# Fitting a nanobody to ribosomal protein uL29

The site considered here on bacterial large ribosomal subunit protein uL29 poses a mixed chemical problem. Its mostly helical surface sets valines, leucines and methionines among lysines and glutamates, so a binder must cover nonpolar groups without leaving nearby charges stranded.

Target sequence: MAFTKKVKQVYQNMTIEELKKELDKLTKEYISMNIQKSVKAPDNPMKIRNTRRLIALIKTLIREKELGIRK

Starting nanobody: QVQLQESGGGLEQAGDSLRLSCAASGLEAYYLSDGWFRQAPGKEREFVAYINTVYYTEYYTNSVKGRFTISRDNAKNTVYLQMNSLKPEDTAVYYCARGKSVIFSSDDAGYDYWGQGTQVTVSS

The two are predicted to dock like this:
């Protein structure tokens, strides 16, 4: 399932700097969840997938703003 | 701009319940998480409770687990803190906070918008 309209709108309204900070936080969380997965089954395996998808969304938004396609 | 306003504070007796509310204007599309903090006289502000809108994950500081519940009414853009089994140690100014990040933080720096606070006083 795609993320809700609110989640997408919040990220679209962020500056490039804010998006980069959020990307860093999400990337660290994603790595942490993958380390835990190798030790024990995750409590919410959809959280790992959803985190990866958020990372991809944020990377796309950063790229679009840098190119001037998105304000 | 973003304005957060707490309400529902007051004077209660130990064992009683109280429900705090935090309403926001101008913020509907610009935050992903809600938190409650409190500051007792002479102490630093401390984390109380957290909820986000992506994973619906709730976190509580240990001293309030099982007694306090954070919840959200999306239609009213309002977050609540239900405080049951109040103790004198719960006496503090309670602040609501909202953040742009989906990642939990118990640190003030993890939040972008703050209310002015509401006093909760619990007597023996």
């Amino acid at each position: 399932m795609a993320f809700t309209k609110k989640v997408k709108q919040v990220y679209q309204n962020m500056t490039i700097e804010e998006l980069k900070k959020e990307l860093d936080k999400l990337t660290k969380e994603y790595i942490s969840m993958n380390i835990q997965k190798s030790v024990k089954a995750p409590d919410n395996p959809m959280k790992i997938r959803n985190t990866r998808r958020l990372i991809a969304l944020i990377k796309t938004l950063i790229r679009e703003k840098e190119l001037g396609i998105r304000k | 701009q973003v304005q957060l306003q707490e309400s529902g504070g007051g004077l209660e007796q130990a064992g009683d319940s109280l429900r705090l509310s935090c309403a926001a204007s101008g913020l509907e599309a610009y935050y992903l998480s809600d938190g409650w903090f409190r500051q007792a006289p002479g102490k630093e502000r401390e984390f109380v409770a957290y909820i986000n809108t992506v994973y619906y994950t709730e976190y509580y500081t240990n001293s309030v687990k099982g007694r306090f519940t954070i919840s959200r009414d999306n239609a009213k853009n309002t977050v609540y803190l239900q405080m049951n089994s109040l103790k004198p140690e719960d006496t503090a100014v309670y602040y609501c906070a909202r953040g742009k990040s989906v990642i939990f933080s118990s640190d003030d720096a993890g939040y972008d918008y703050w209310g002015q606070g509401t006093q909760v006083t619990v007597s023996s």

All structures and binding effects below are computed, and however plausible they seem, none has been measured. Numbering is sequential along each chain, with no antibody scheme applied. Residues belong to the nanobody unless marked as the target's. Each mutant is built on the running best and compared with it.

## 1. Y55L and I103V

Y55 in CDR2 packs against target K47 and hydrogen-bonds to target T51, while I103 in CDR3 rests on target K25, L26 and E29. The mutant ranks better and becomes the running best. L55 lies against target N50 and T51, and V103 keeps target K25 and L26. V54 gains contact with target F3, and the backbones of V54 and Y56 bond to target N50 and N44, respectively. The smaller leucine may let CDR2 settle closer, though the mutations' contributions cannot be separated.

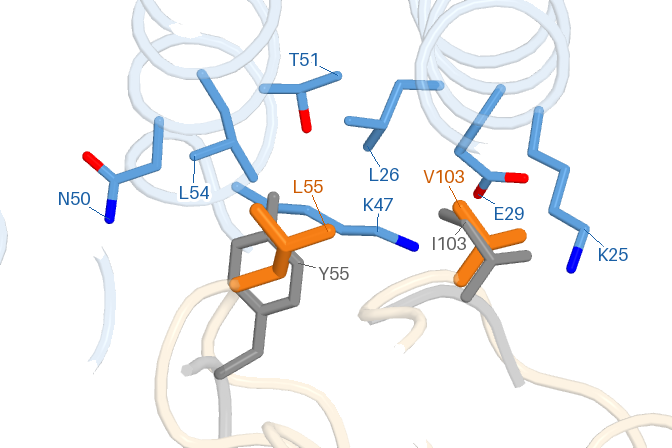
Y55L and I103V near target K25, L26, K47, N50 and T51, with old side chains gray, new ones orange and target residues blue. Throughout, dashed lines are the polar contacts of just the one model drawn; the text follows the consensus of the predictions, so the two can differ.

## 2. A29D and K100Q

A29 in CDR1 grazes target Q9, V10 and N13, and K100 in CDR3 forms a salt bridge with target E18. Together the mutations are expected to hurt. Both new residues make only glancing contacts, and V54 loses its backbone bond. Neutral glutamine cannot replace the charge pair, a plausible part of the cost.

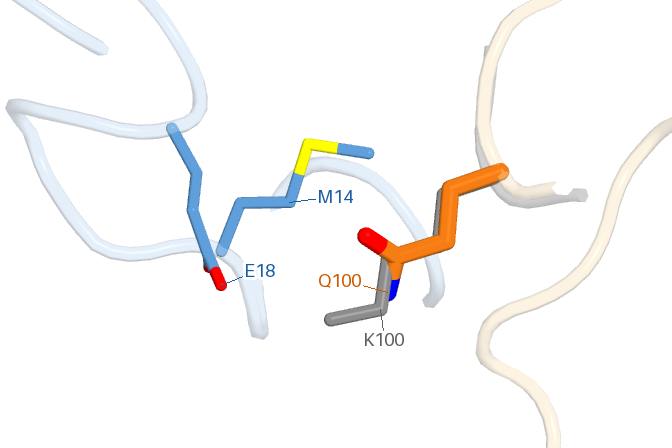
K100Q beside target M14 and E18.

## 3. A29N and Y56I

A29 hardly reaches the target, whereas Y56 in CDR2 packs on target M46 and bonds through its backbone to target N44. The ranking is essentially unchanged, so the running best stays. N29 gains contact with target Q9 and a backbone bond to target N13. I56 keeps its backbone bond but leaves target M46, so gains and losses may cancel.

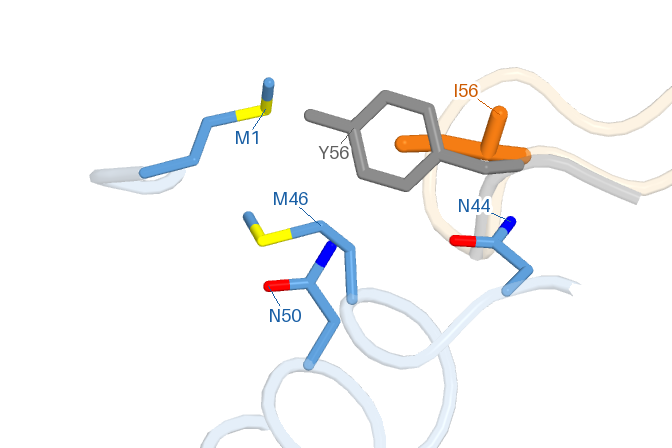
Y56I near target N44, M46 and N50.

## 4. Y30R and V54I

Y30 in CDR1 brushes target V10. V54 in CDR2 touches target F3, and its backbone bonds to target N50. This mutant ranks about the same and is set aside. R30 remains peripheral, while the longer I54 adds target V7 to its contacts without a net benefit for the pair.

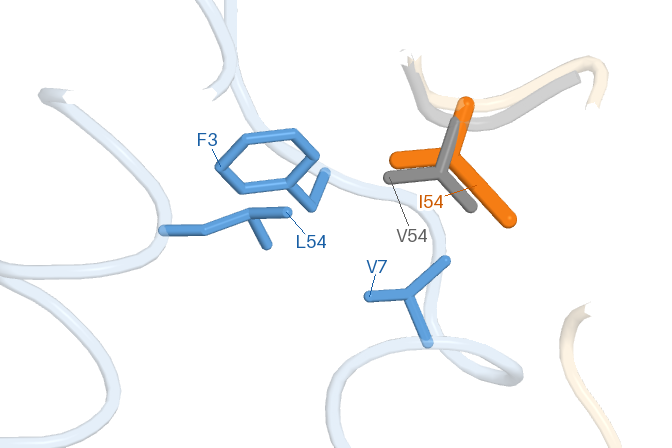
V54I among target F3, V7 and L54.

## 5. K100Y and V103W

These CDR3 mutations replace the lysine paired with target E18 and the valine lying on target K25 and L26. Predicted binding is far weaker. The model finds no reliable placement, so new contacts cannot be assigned. Lost charge pairing and excess bulk are both possible causes.

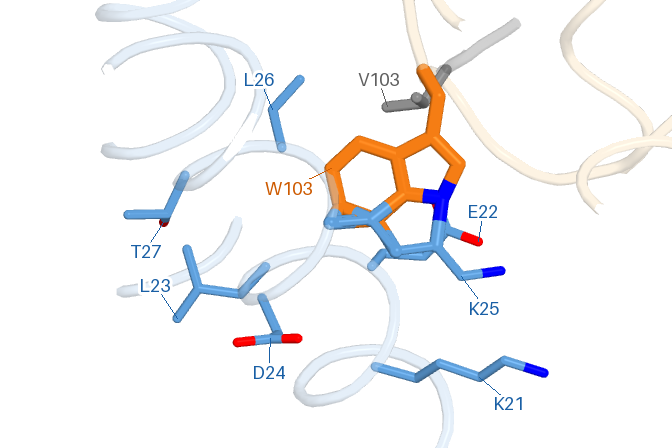
V103W with target E22, K25 and L26.

## 6. E28D and T57W

E28 in CDR1 skims target K6 and V10, and T57 in CDR2 leans on target K47. The mutant ranks worse. D28 stays marginal. W57 reaches target E29 and M33 as well as K47, but V54 and Y56 lose their backbone bonds, suggesting that the large ring displaces its own loop.

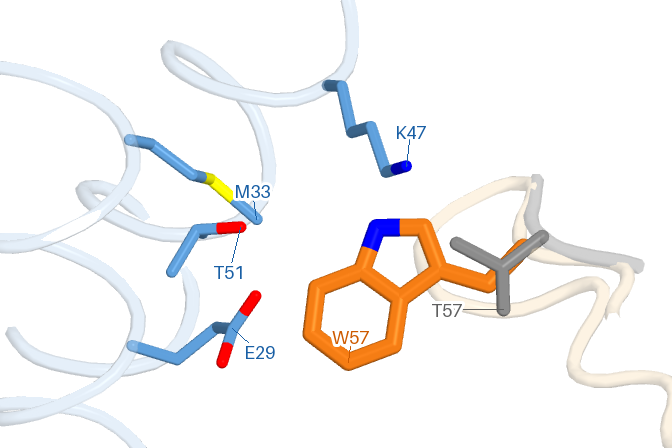
T57W near target E29, M33, K47 and T51.

## 7. V102I

V102 in CDR3 packs on target L26 and L54, with a backbone bond to target E22. Lengthening it is expected to hurt. I102 keeps that bond but loses target L26, and Y56 lets go of target N44 and M46. There is probably too little room for the extra carbon.

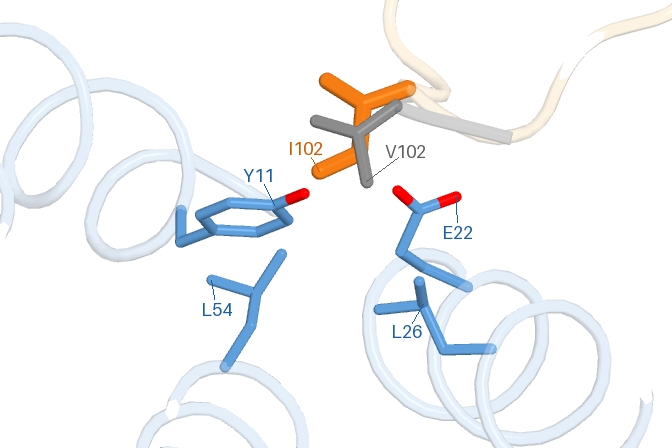
V102I among target Y11, E22, L26 and L54.

## 8. L32I and V103Y

L32 in CDR1 sits on target V7, V10 and Y11, while V103 covers target K25 and L26. The pair ranks far worse, and the complex has no dependable geometry. An aromatic ring at 103 again accompanies a large loss, but isoleucine's different branching could also contribute.

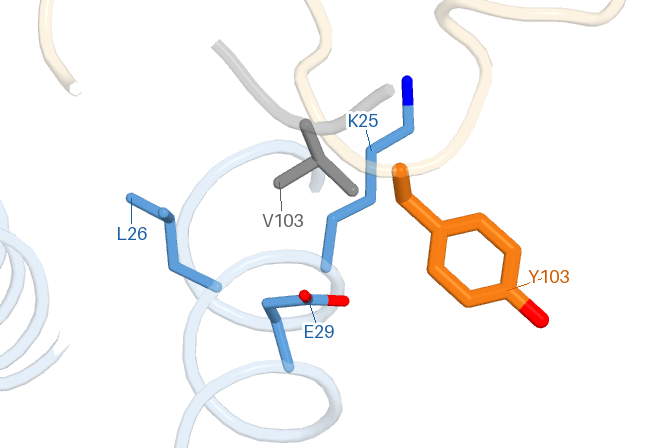
V103Y, laid onto the earlier design's pose, beside target K25, L26 and E29.

## 9. L32F

Phenylalanine replaces the leucine on target V7, V10 and Y11. The mutant is predicted to bind more weakly. F32 touches the same residues, yet both CDR2 backbone bonds disappear, along with the contact to target M46. The ring probably shifts the whole nanobody, so shape seems to matter alongside hydrophobicity.

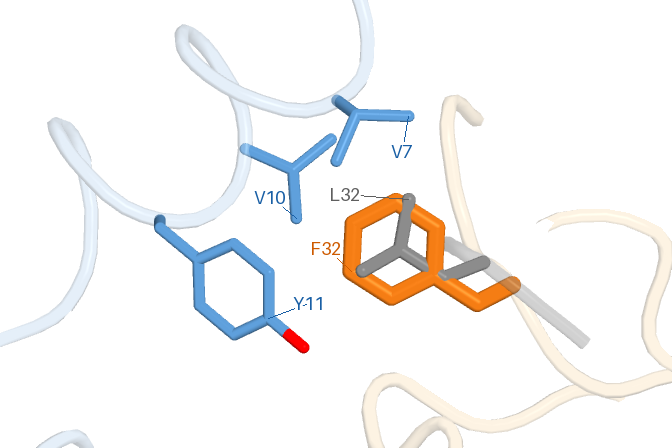
L32F against target V7, V10 and Y11.

## 10. Y31E and L32F

Y31 in CDR1 packs against target K6 and hydrogen-bonds to it, next to L32 on target V7, V10 and Y11. This combination ranks far worse. F32 retains those partners, but E31 makes no lasting contact, despite a charge that could complement lysine. Since L32F alone costs less, Y31E appears to add damage, perhaps by removing nonpolar surface.

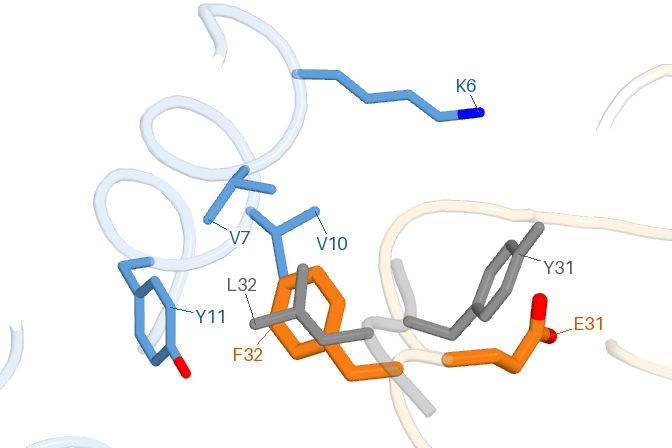
L32F and Y31E near target K6, V7, V10 and Y11.

## 11. L32P and T57S

L32 covers target V7, V10 and Y11, and T57 touches target K47. The mutations are expected to hurt. P32 has no stable contact, S57 only grazes the lysine, and the CDR2 backbone bonds vanish. Proline lacks leucine's reach and constrains the backbone, either of which could loosen CDR1.

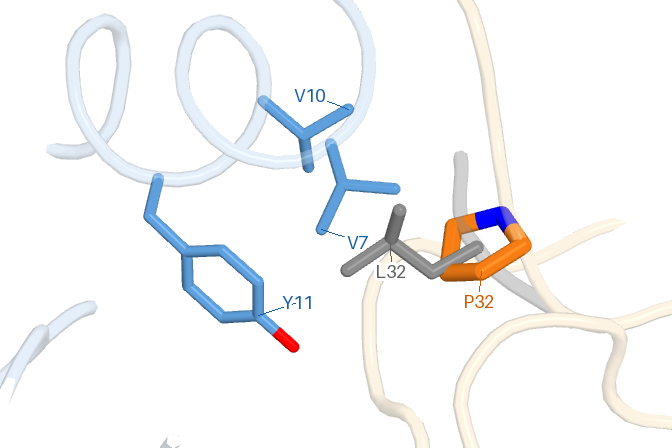
L32P beside target V7, V10 and Y11.

## 12. Y31K and Y59W

Both tyrosines hydrogen-bond to lysines: Y31 to target K6, and Y59 in CDR2 to target K47. The mutant is predicted to bind far more weakly. Neither replacement holds on to the target. K31 may be repelled by target K6, and W59 lacks the hydroxyl that likely made the bond.

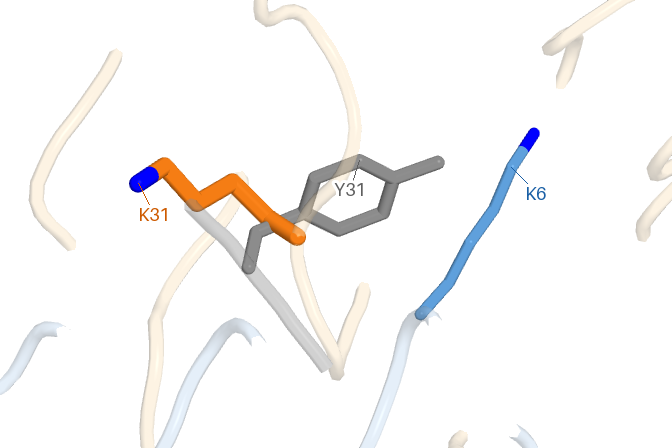
Y31K near target K6.

## 13. V54I and V102A

V54 contacts target F3 and N50, while V102 contacts target E22, L26 and L54. The mutant ranks better, and both mutations enter the running best. I54 adds target V7. A102 gives up its packing but keeps the backbone bond to target E22, and L55 now reaches target L54, although Y56 loses its backbone bond. V54I brought no net gain alongside Y30R, and V102I ranked worse, so relief of crowding at 102 is a reasonable but unproven explanation.

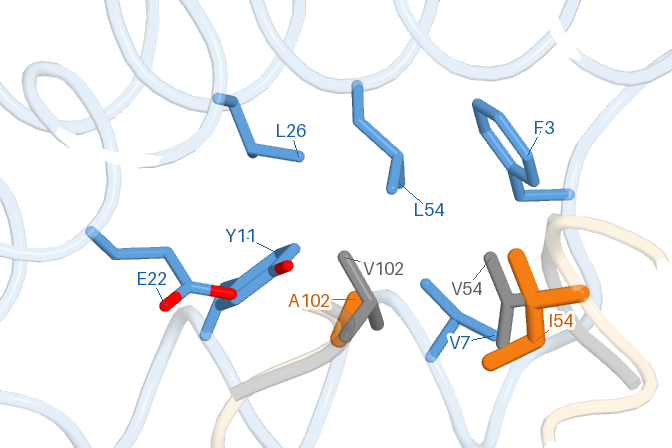
V54I and V102A with target F3, V7, Y11, E22, L26 and L54.

## 14. Y31L

Leucine replaces the tyrosine that packs on and bonds to target K6. Predicted binding tightens, giving a new running best. L31 lies on target V10, Y30 comes to rest on target K6, V7 and V10, and framework R72 no longer sits near the like charge of target K6. Unlike glutamate or lysine, leucine supplies nonpolar packing that apparently outweighs the lost hydrogen bond.

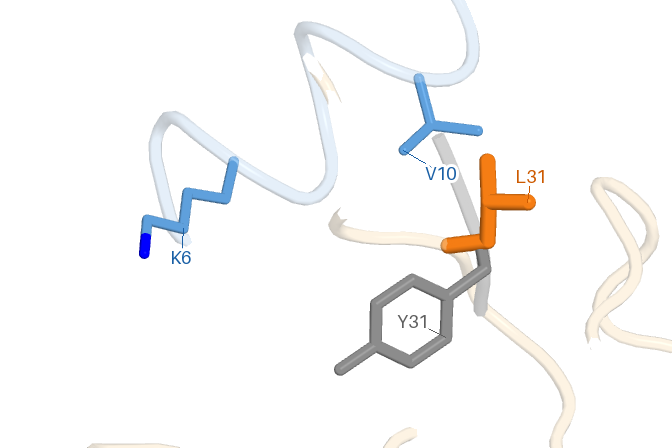
Y31L beside target K6 and V10.

## 15. A29S and T57D

A29 now has no persistent target contact, and T57 rests on target K47. The pair is expected to help and is carried forward. S29 also stays clear, while D57 adds a salt bridge to target K47. Elsewhere, E28 bonds to target N13, L55 packs on target K47 and Y56 on target N44. The charge pair is the likeliest benefit, though it is not tested alone.

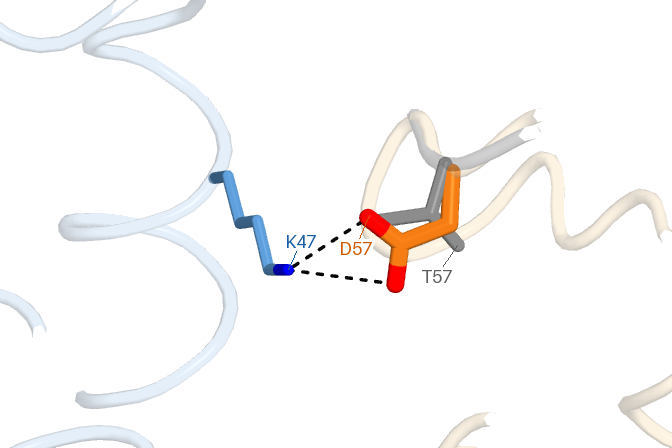
T57D next to target K47.

## 16. L32P and D57S

L32 occupies target V7, V10 and Y11, and D57 pairs with target K47. This mutant ranks far worse. P32 merely brushes the surface, S57 touches the lysine without a salt bridge, and L31 and L55 lose packing. Weakening CDR1 and CDR2 together probably explains the size of the drop.

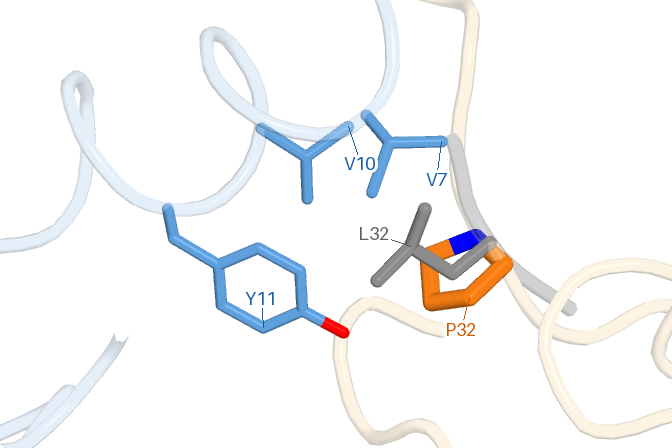
L32P near target V7, V10 and Y11.

## 17. Y56D and V103D

Y56 packs on target N44 and M46 and bonds to target N50, while V103 lies on target K25, L26 and E29. The aspartates are expected to hurt greatly, and no trustworthy pose emerges. Both put charge where nonpolar surface lay, and D103 might also repel target E29.

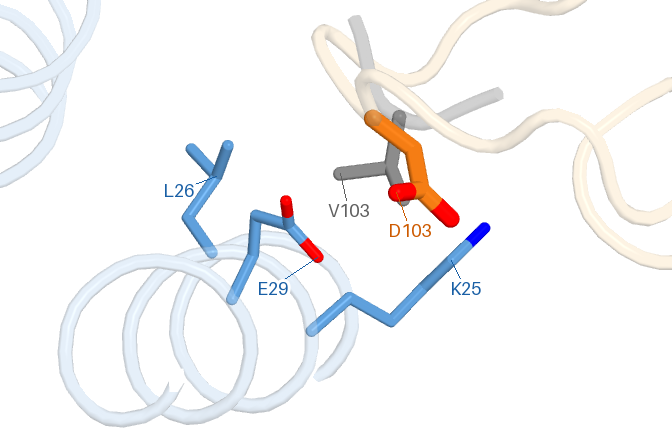
V103D beside target K25, L26 and E29.

## What this target wants

Mutant 15 is the overall best. It carries A29S, Y31L, V54I, Y55L, T57D, V102A and I103V, ranks far better than the start, and has a confidently predicted interface.

Final sequence: QVQLQESGGGLEQAGDSLRLSCAASGLESYLLSDGWFRQAPGKEREFVAYINTILYDEYYTNSVKGRFTISRDNAKNTVYLQMNSLKPEDTAVYYCARGKSAVFSSDDAGYDYWGQGTQVTVSS

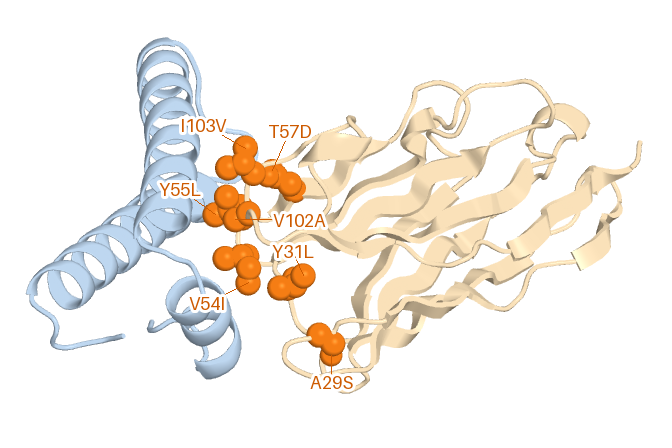
The final complex, with the target pale blue, the nanobody pale orange and side chains that differ from the start as orange spheres.

The predictions favor leucines at CDR1 positions 31 and 32, which with Y30 cover the target patch of V7, V10 and Y11. In CDR2 they favor aliphatic residues at 54 and 55, facing target F3, N50, T51 and L54, with Y56 on target M46. In CDR3 they favor a small residue at 102 and a compact nonpolar one at 103. Polar anchors complete the interface: D57 pairs with target K47, K100 pairs with target E18, and S101 and the backbone of A102 bond to target E22.

The predictions disfavor enlarging 102 or placing phenylalanine at 32. With less certainty, because the mutations came in pairs, they also disfavor proline at 32, charge at 31 or 103, bulky rings at 57 or 103, and removing either salt bridge.